Designing a nanobody against a viral deoxycytidylate deaminase

The target was deoxycytidylate deaminase from an unclassified Emalynvirus: MTRPDRESWLMDMAELVAQRSTCSRLHVGAIAVRGGQILSAGYNGAPSGLPHCVHTNDDPCREAVHAEVNVIASAAKYGVSLQGATIYVTHSPCTSCAGLLVNAGITELVYGTLFRDSHGLDILQRAGIETQRKWGQ

The starting nanobody, numbered sequentially rather than by an antibody scheme, was: EVQLVESGGGLVQAGGSLRLSCAASGFTVSGDDIYWYRQAPGKQRVVVASIIFAGMEVYSNSVKGRFTISRDNAKNTVYLQMNSLKPEDTAVYYCARSTEESTGGPSHWGQGTQVTVSS

Structure prediction before any mutation:
Amino acid sequence: MTRPDRESWLMDMAELVAQRSTCSRLHVGAIAVRGGQILSAGYNGAPSGLPHCVHTNDDPCREAVHAEVNVIASAAKYGVSLQGATIYVTHSPCTSCAGLLVNAGITELVYGTLFRDSHGLDILQRAGIETQRKWGQ
Amino acid sequence: EVQLVESGGGLVQAGGSLRLSCAASGFTVSGDDIYWYRQAPGKQRVVVASIIFAGMEVYSNSVKGRFTISRDNAKNTVYLQMNSLKPEDTAVYYCARSTEESTGGPSHWGQGTQVTVSS
């Protein structure tokens, strides 16, 4: 029996978190991790208590909160520091999310799919944050 | 000593139900990420359900809506309720635990319980 390696196992978890998203356009999941412990988790979706997003095309949902933002928001809600954490996210972050992750004190980001462009990754790299691409299972 | 012991597996006809139990000792299940994995013959172990941060339950698409993970902190036990079972659910099911010290995957695994779903 072969155990999953660290990045594959945790990316699998980010992908499963993404499946909780009810966004009709895209399911994005993210987890913040230290060692093997999940410190926070989030998926894209409407803010708590609001209707789910419904799209008829590829336009961004203006009311949806990005998975990365929800990771940070949930960490704040539960009083958990993300300093030194690694983010596993199904899709590469946009520039706004990258900036927030830098300021949250993360040290590494692992992503599955390059989404739209690499500008968010460029921000992370210039901030000295290690980035790598890894598929889940 | 940390131990995870699965039970509740067996032979069941398609459409049937089973409830797996994962009895934990040496740690409290409420403090860690707890996973149910399964391994079909000749395949890799894959996660099917877990309880993680803040009690979030996550499921693979293959079991979503049919399986339910739950936790009984008083009994230090995690359950997997499996409904509407299909032959493709046939596998050895493992309970697994990860902590901040885990590297290379979940740090502790049970020995597994066999689930066989006949048509």

All structures and outcomes here were computed rather than measured, with the effect of each change inferred from how a structure prediction model rated the interface.

The first trial changed the binder's Y to L at position 59, in CDR2, and G to I at position 104, in CDR3. The pair was predicted to be strongly deleterious and was dropped. Y59 had only grazed target L16 and Q19, and G104 had lain lightly against target R3, P4 and R6. The variant could not be placed reliably on the target, and those faint contacts did not explain so large a loss.

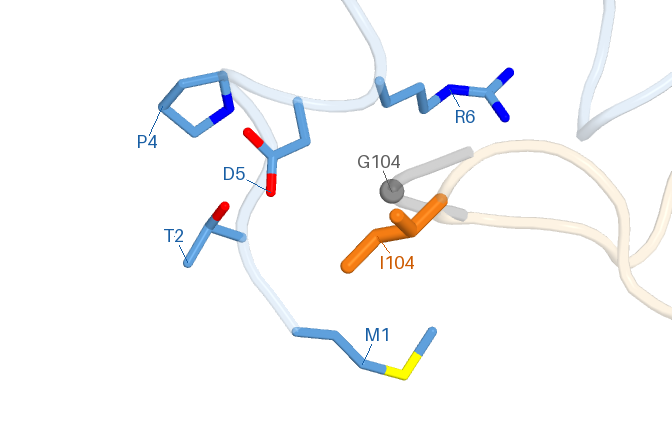
G to I at position 104 near target P4, D5 and R6, with the old side chain in gray, the new one in orange and target residues in blue. Throughout, dashed lines are the polar contacts of just the one model drawn; some don't hold up in repeat predictions, and the text doesn't count them.

The second trial changed D to S at position 33, in CDR1, and S to D at position 107, in CDR3. This was predicted to improve binding greatly, and it became the best design so far. D33 had packed against target I38 and hydrogen bonded to its backbone, whereas S33 hardly reached it. Position 107 had no steady contact either way. Elsewhere, binder M56 gained target Y43 and binder T103 formed a backbone hydrogen bond with target R6, while contacts with target M13 and Q19 were lost. Removing a charge beside a hydrophobic residue may have helped, but neither change was tested alone.

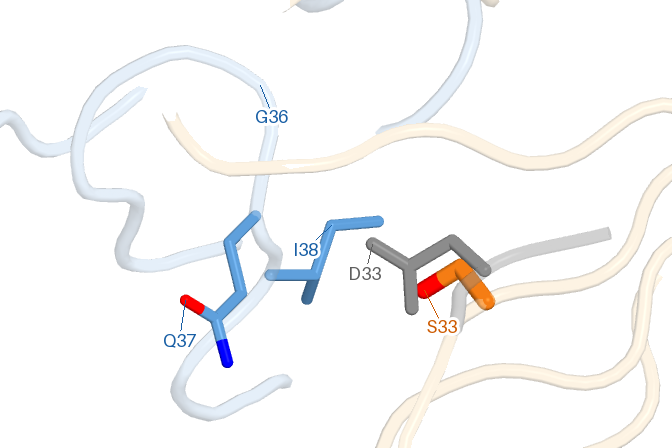
D to S at position 33, beside target G36, Q37 and I38.

Next came E to K at position 57, in CDR2, and G to P at position 105, in CDR3. Predicted binding was severely impaired. E57 had hydrogen bonded to target R20 through its backbone, and G105 had brushed target W9. No reliable pose emerged. Lysine may have been repelled by the arginine, or proline may have restricted the loop's shape.

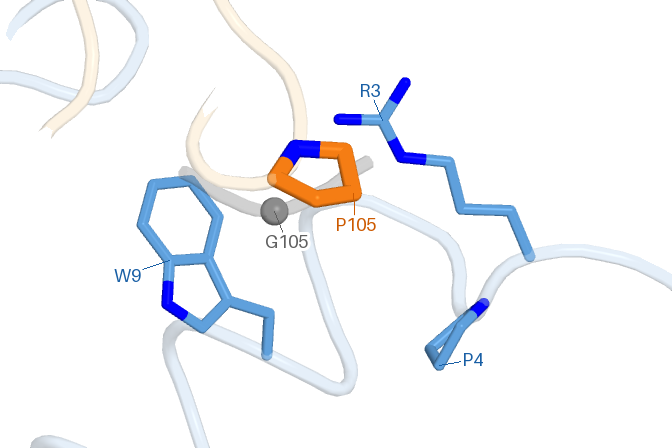
G to P at position 105, with target R3, P4 and W9.

The fourth trial changed M to Q at position 56, in CDR2, and T to K at position 103, in CDR3. It was predicted to be neutral and was not kept. M56 had packed against target V17, R20, A41 and Y43. The more polar glutamine hydrogen bonded to the backbone of target A41 and lay against A41 and Y78. K103 kept the backbone bond to target R6, but binder F53 lost target S40, S74 and Y78, so gains and losses may have cancelled.

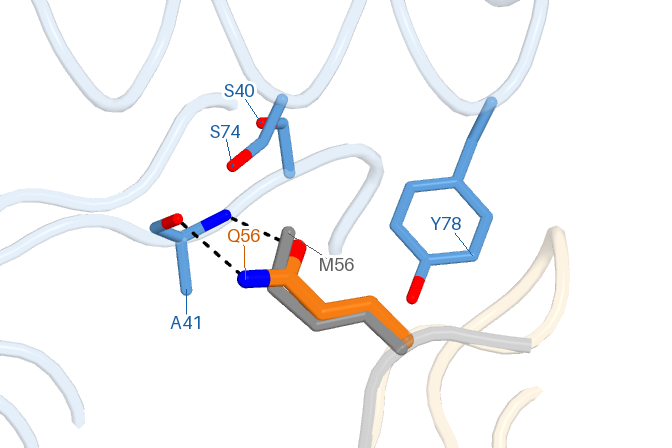
M to Q at position 56, among target S40, A41, S74 and Y78.

The fifth trial paired A to G at position 54, in CDR2, with M to Q at position 56. Again the prediction was neutral, and the best design so far stood. A54 had rested on target Y78, which glycine scarcely reached, while Q56 made the same contacts as in the previous trial. Binder S33 gained hydrogen bonds to target Q37 and I38, perhaps offsetting packing lost at target M13, S40 and S74.

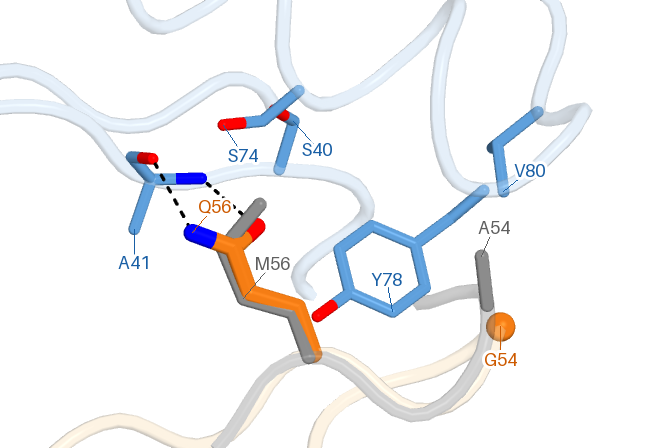
A to G at position 54 and M to Q at position 56, with target A41, Y78 and V80.

The sixth trial changed Y to G at position 35, in CDR1, A to V at position 54 and D to I at position 107. The combination was predicted to be highly deleterious. Y35 had packed against target M13 and A54 against target Y78, while D107 had no steady partner. The variant had no dependable pose. Deleting an aromatic ring could have left a cavity, though the other changes may have shared the blame.

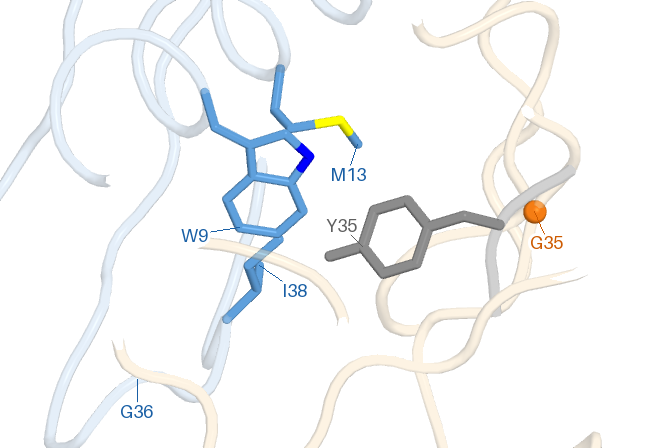
Y to G at position 35, with target W9, M13, G36 and I38.

In the seventh trial, CDR3 received E to R at position 101 and T to K at position 103. These were predicted to impair binding sharply. Position 101 had no steady contact before or after, but position 103 lost its backbone bond to target R6, and binder K64 came close to the like-charged target R20. Since K103 had been tolerated alongside Q56, the charge reversal at 101 was the likelier cause, perhaps because this face of the target carries several arginines.

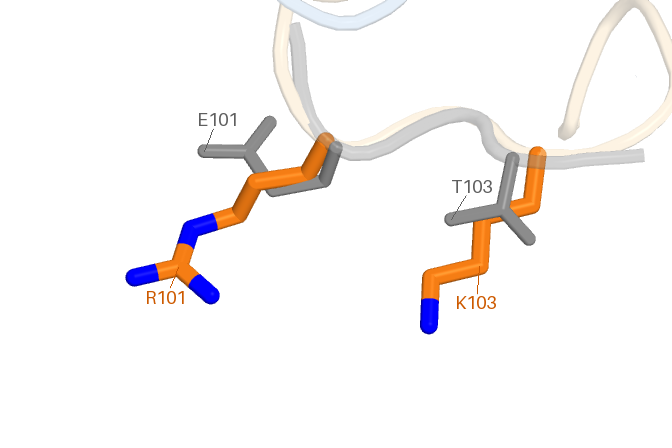
E to R at position 101 and T to K at position 103, with no target residue near enough to draw.

The eighth trial combined M to Q at position 56, S to A at position 98, in CDR3, and T to K at position 103. Predicted binding was essentially unchanged, and nothing was carried forward. S98 had packed against target W9 and hydrogen bonded to the backbone of target G36. Alanine, which has no hydroxyl, gave up both contacts. The fourth trial had been neutral with the serine in place, so they appeared dispensable here.

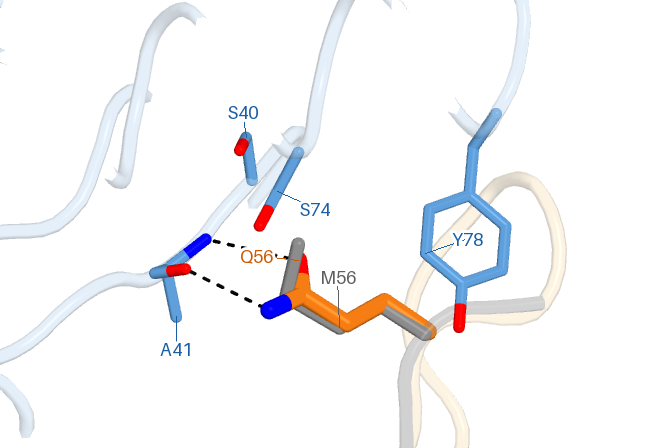
M to Q at position 56, beside target S40, A41, S74 and Y78.

The ninth trial changed F to K at position 53, in CDR2, and G to Y at position 104. A large loss of binding was predicted. F53 had lain against target L39, S40, S74 and Y78, whereas lysine reached only L39 and V80. Y104 packed against target R6, but binder S98 and S102 both lost target W9. A charge probably suited the largely hydrophobic patch poorly, and the tyrosine may also have displaced CDR3.

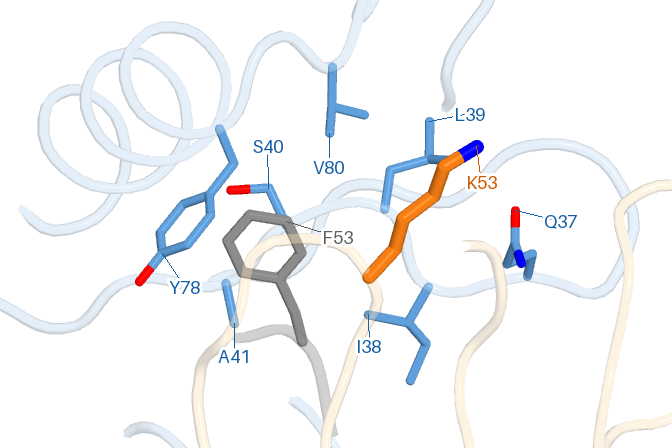
F to K at position 53, with target L39, S40, Y78 and V80.

The tenth trial changed S to L at position 50 and V to S at position 58, both in CDR2, and E to R at position 100, in CDR3. It was predicted to be strongly deleterious. S50 had skimmed target M13, V58 had packed against target L16 and V17, and E100 against target R34 and Q37. No trustworthy pose remained. Plausible causes included crowding at 50, lost hydrophobic packing at 58 and repulsion between binder R100 and target R34.

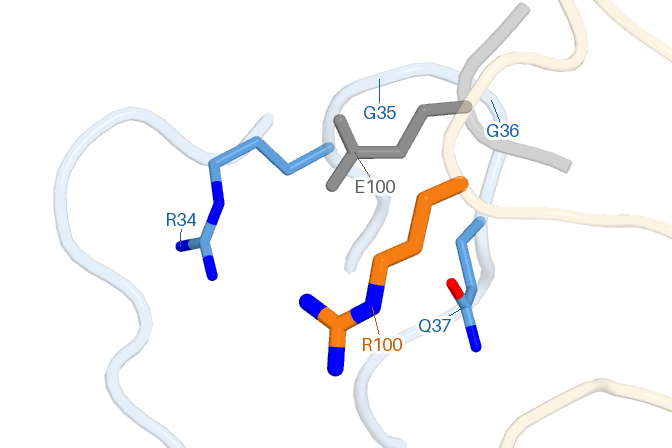
E to R at position 100, near target R34, G36 and Q37.

The eleventh trial changed V to L at position 58 and G to I at position 104. This too was predicted to impair binding heavily. L58 met target A41 instead of L16 and V17, I104 packed against target R3, and binder F53 lost target S40, S74 and Y78. The switch of partners suggested that the larger side chains had shifted the binder.

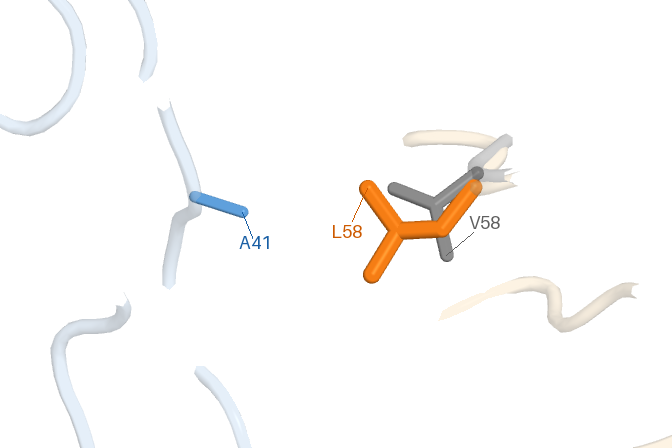
V to L at position 58, next to target A41.

The twelfth trial combined A to G at position 54, M to Q at position 56 and T to K at position 103. It was predicted to be beneficial and became the best design so far. G54 gave up close packing on target Y78, while Q56 packed there and hydrogen bonded to the backbone of target A41. K103 held the backbone bond to target R6, and binder G31 and S33 gained hydrogen bonds to target Q37 and I38, respectively. Q56 had been neutral with either G54 or K103, so the benefit seemed to depend on the combination. The contacts, similar across those trials, did not show why.

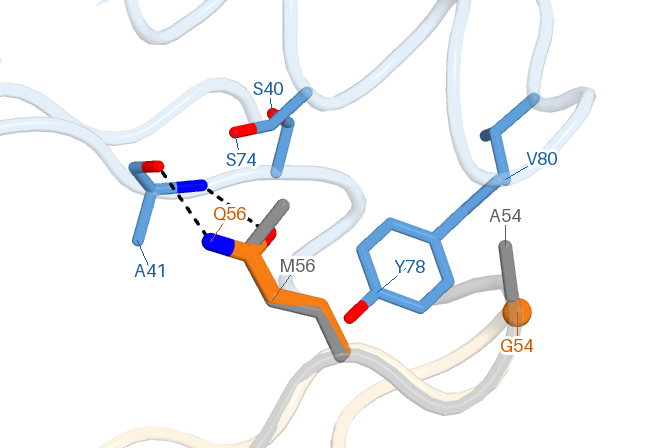
A to G at position 54 and M to Q at position 56, among target S40, A41, Y78 and V80.

From that design, the thirteenth trial changed T to D at position 99, E to D at position 101 and K to Q at position 103, all in CDR3. The predicted effect was severely deleterious. T99 and K103 had made backbone hydrogen bonds with target Q37 and R6, respectively, and E101 had just reached R6. The variant could not be docked with confidence. Backbone bonds need no particular side chain, so the changes may instead have altered the loop's shape.

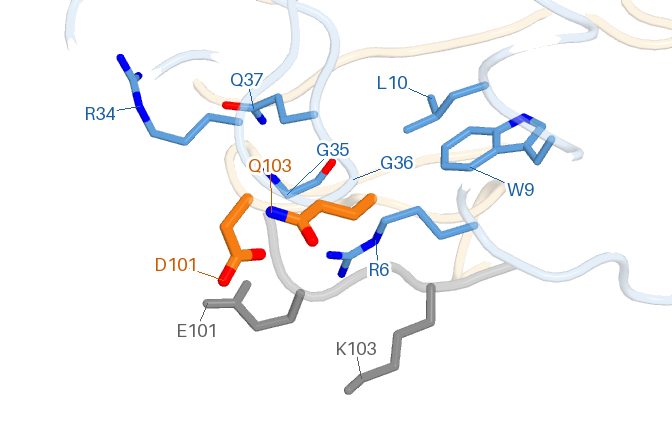
E to D at position 101 and K to Q at position 103, with target R6, W9, R34 and Q37.

The fourteenth trial changed Y to D at position 59 and G to K at position 104. It was predicted to impair binding and was set aside. Position 59 remained in faint contact with target L16 and R20, while K104 packed against target R3, bringing two positive side chains together. Every replacement of G104 had now accompanied a predicted loss, suggesting a need for glycine's size or flexibility, although none was tested alone.

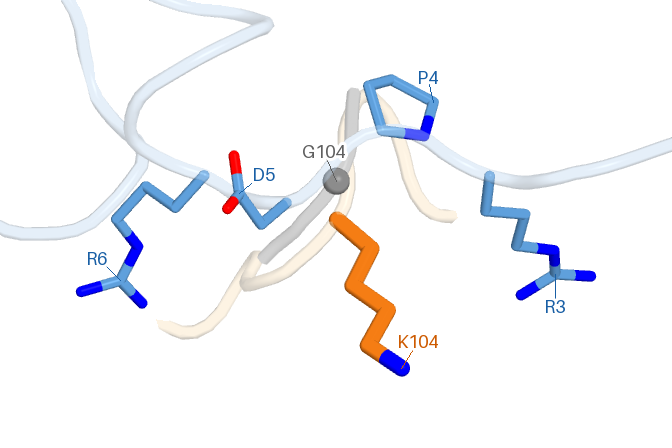
G to K at position 104, beside target R3, P4, D5 and R6.

The fifteenth trial changed G to L at position 31, in CDR1, F to L at position 53 and S to Y at position 102, in CDR3. Together they were predicted to be highly deleterious. L31 lost the hydrogen bond to target Q37. L53 lost both the backbone bond to target I38 and the firm packing on target Q37, L39 and V80. Y102 packed against target R6, W9 and G36, but that apparently could not compensate for the loosened hold on the target's strand.

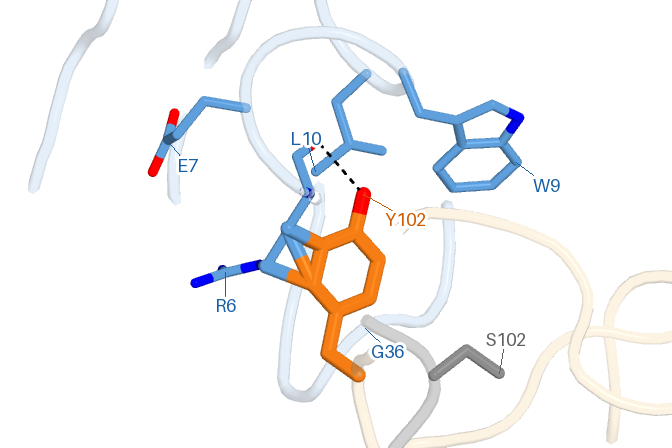
S to Y at position 102, with target R6, W9 and G36.

The best design overall came from the twelfth trial. It carried S33, G54, Q56, K103 and D107, had a confidently modelled interface, and was predicted to bind far better than the start: EVQLVESGGGLVQAGGSLRLSCAASGFTVSGDSIYWYRQAPGKQRVVVASIIFGGQEVYSNSVKGRFTISRDNAKNTVYLQMNSLKPEDTAVYYCARSTEESKGGPDHWGQGTQVTVSS

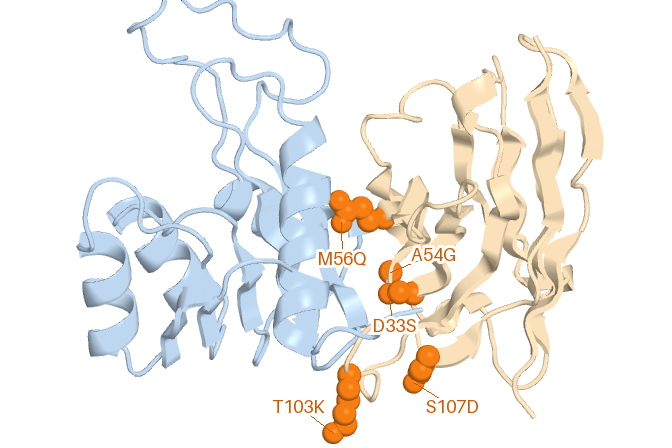
The whole final complex, with the target in pale blue, the binder in pale orange and side chains that differ from the start as orange spheres.

The predictions favored a binder that hydrogen bonds along target G36 to A41. That meant small residues at binder positions 31 and 33, phenylalanine at 53 against target L39 and V80, and glutamine at 56 when accompanied by G54 and K103. In CDR3, the backbones of T99 and E100 held target Q37 and G36, and those of S102 and K103 held target R6. Hydrophobic support came from binder V47 on target M13 and L16, binder I52 on target I38, and binder P106 on target W9.

The predictions disfavored replacing binder G104 or G105, removing the rings at 35 or 53, swapping V58 or Y59, and putting positive charge at 57, 100 or 101. Each of those changes came with others, so these were leanings rather than proven rules for single positions.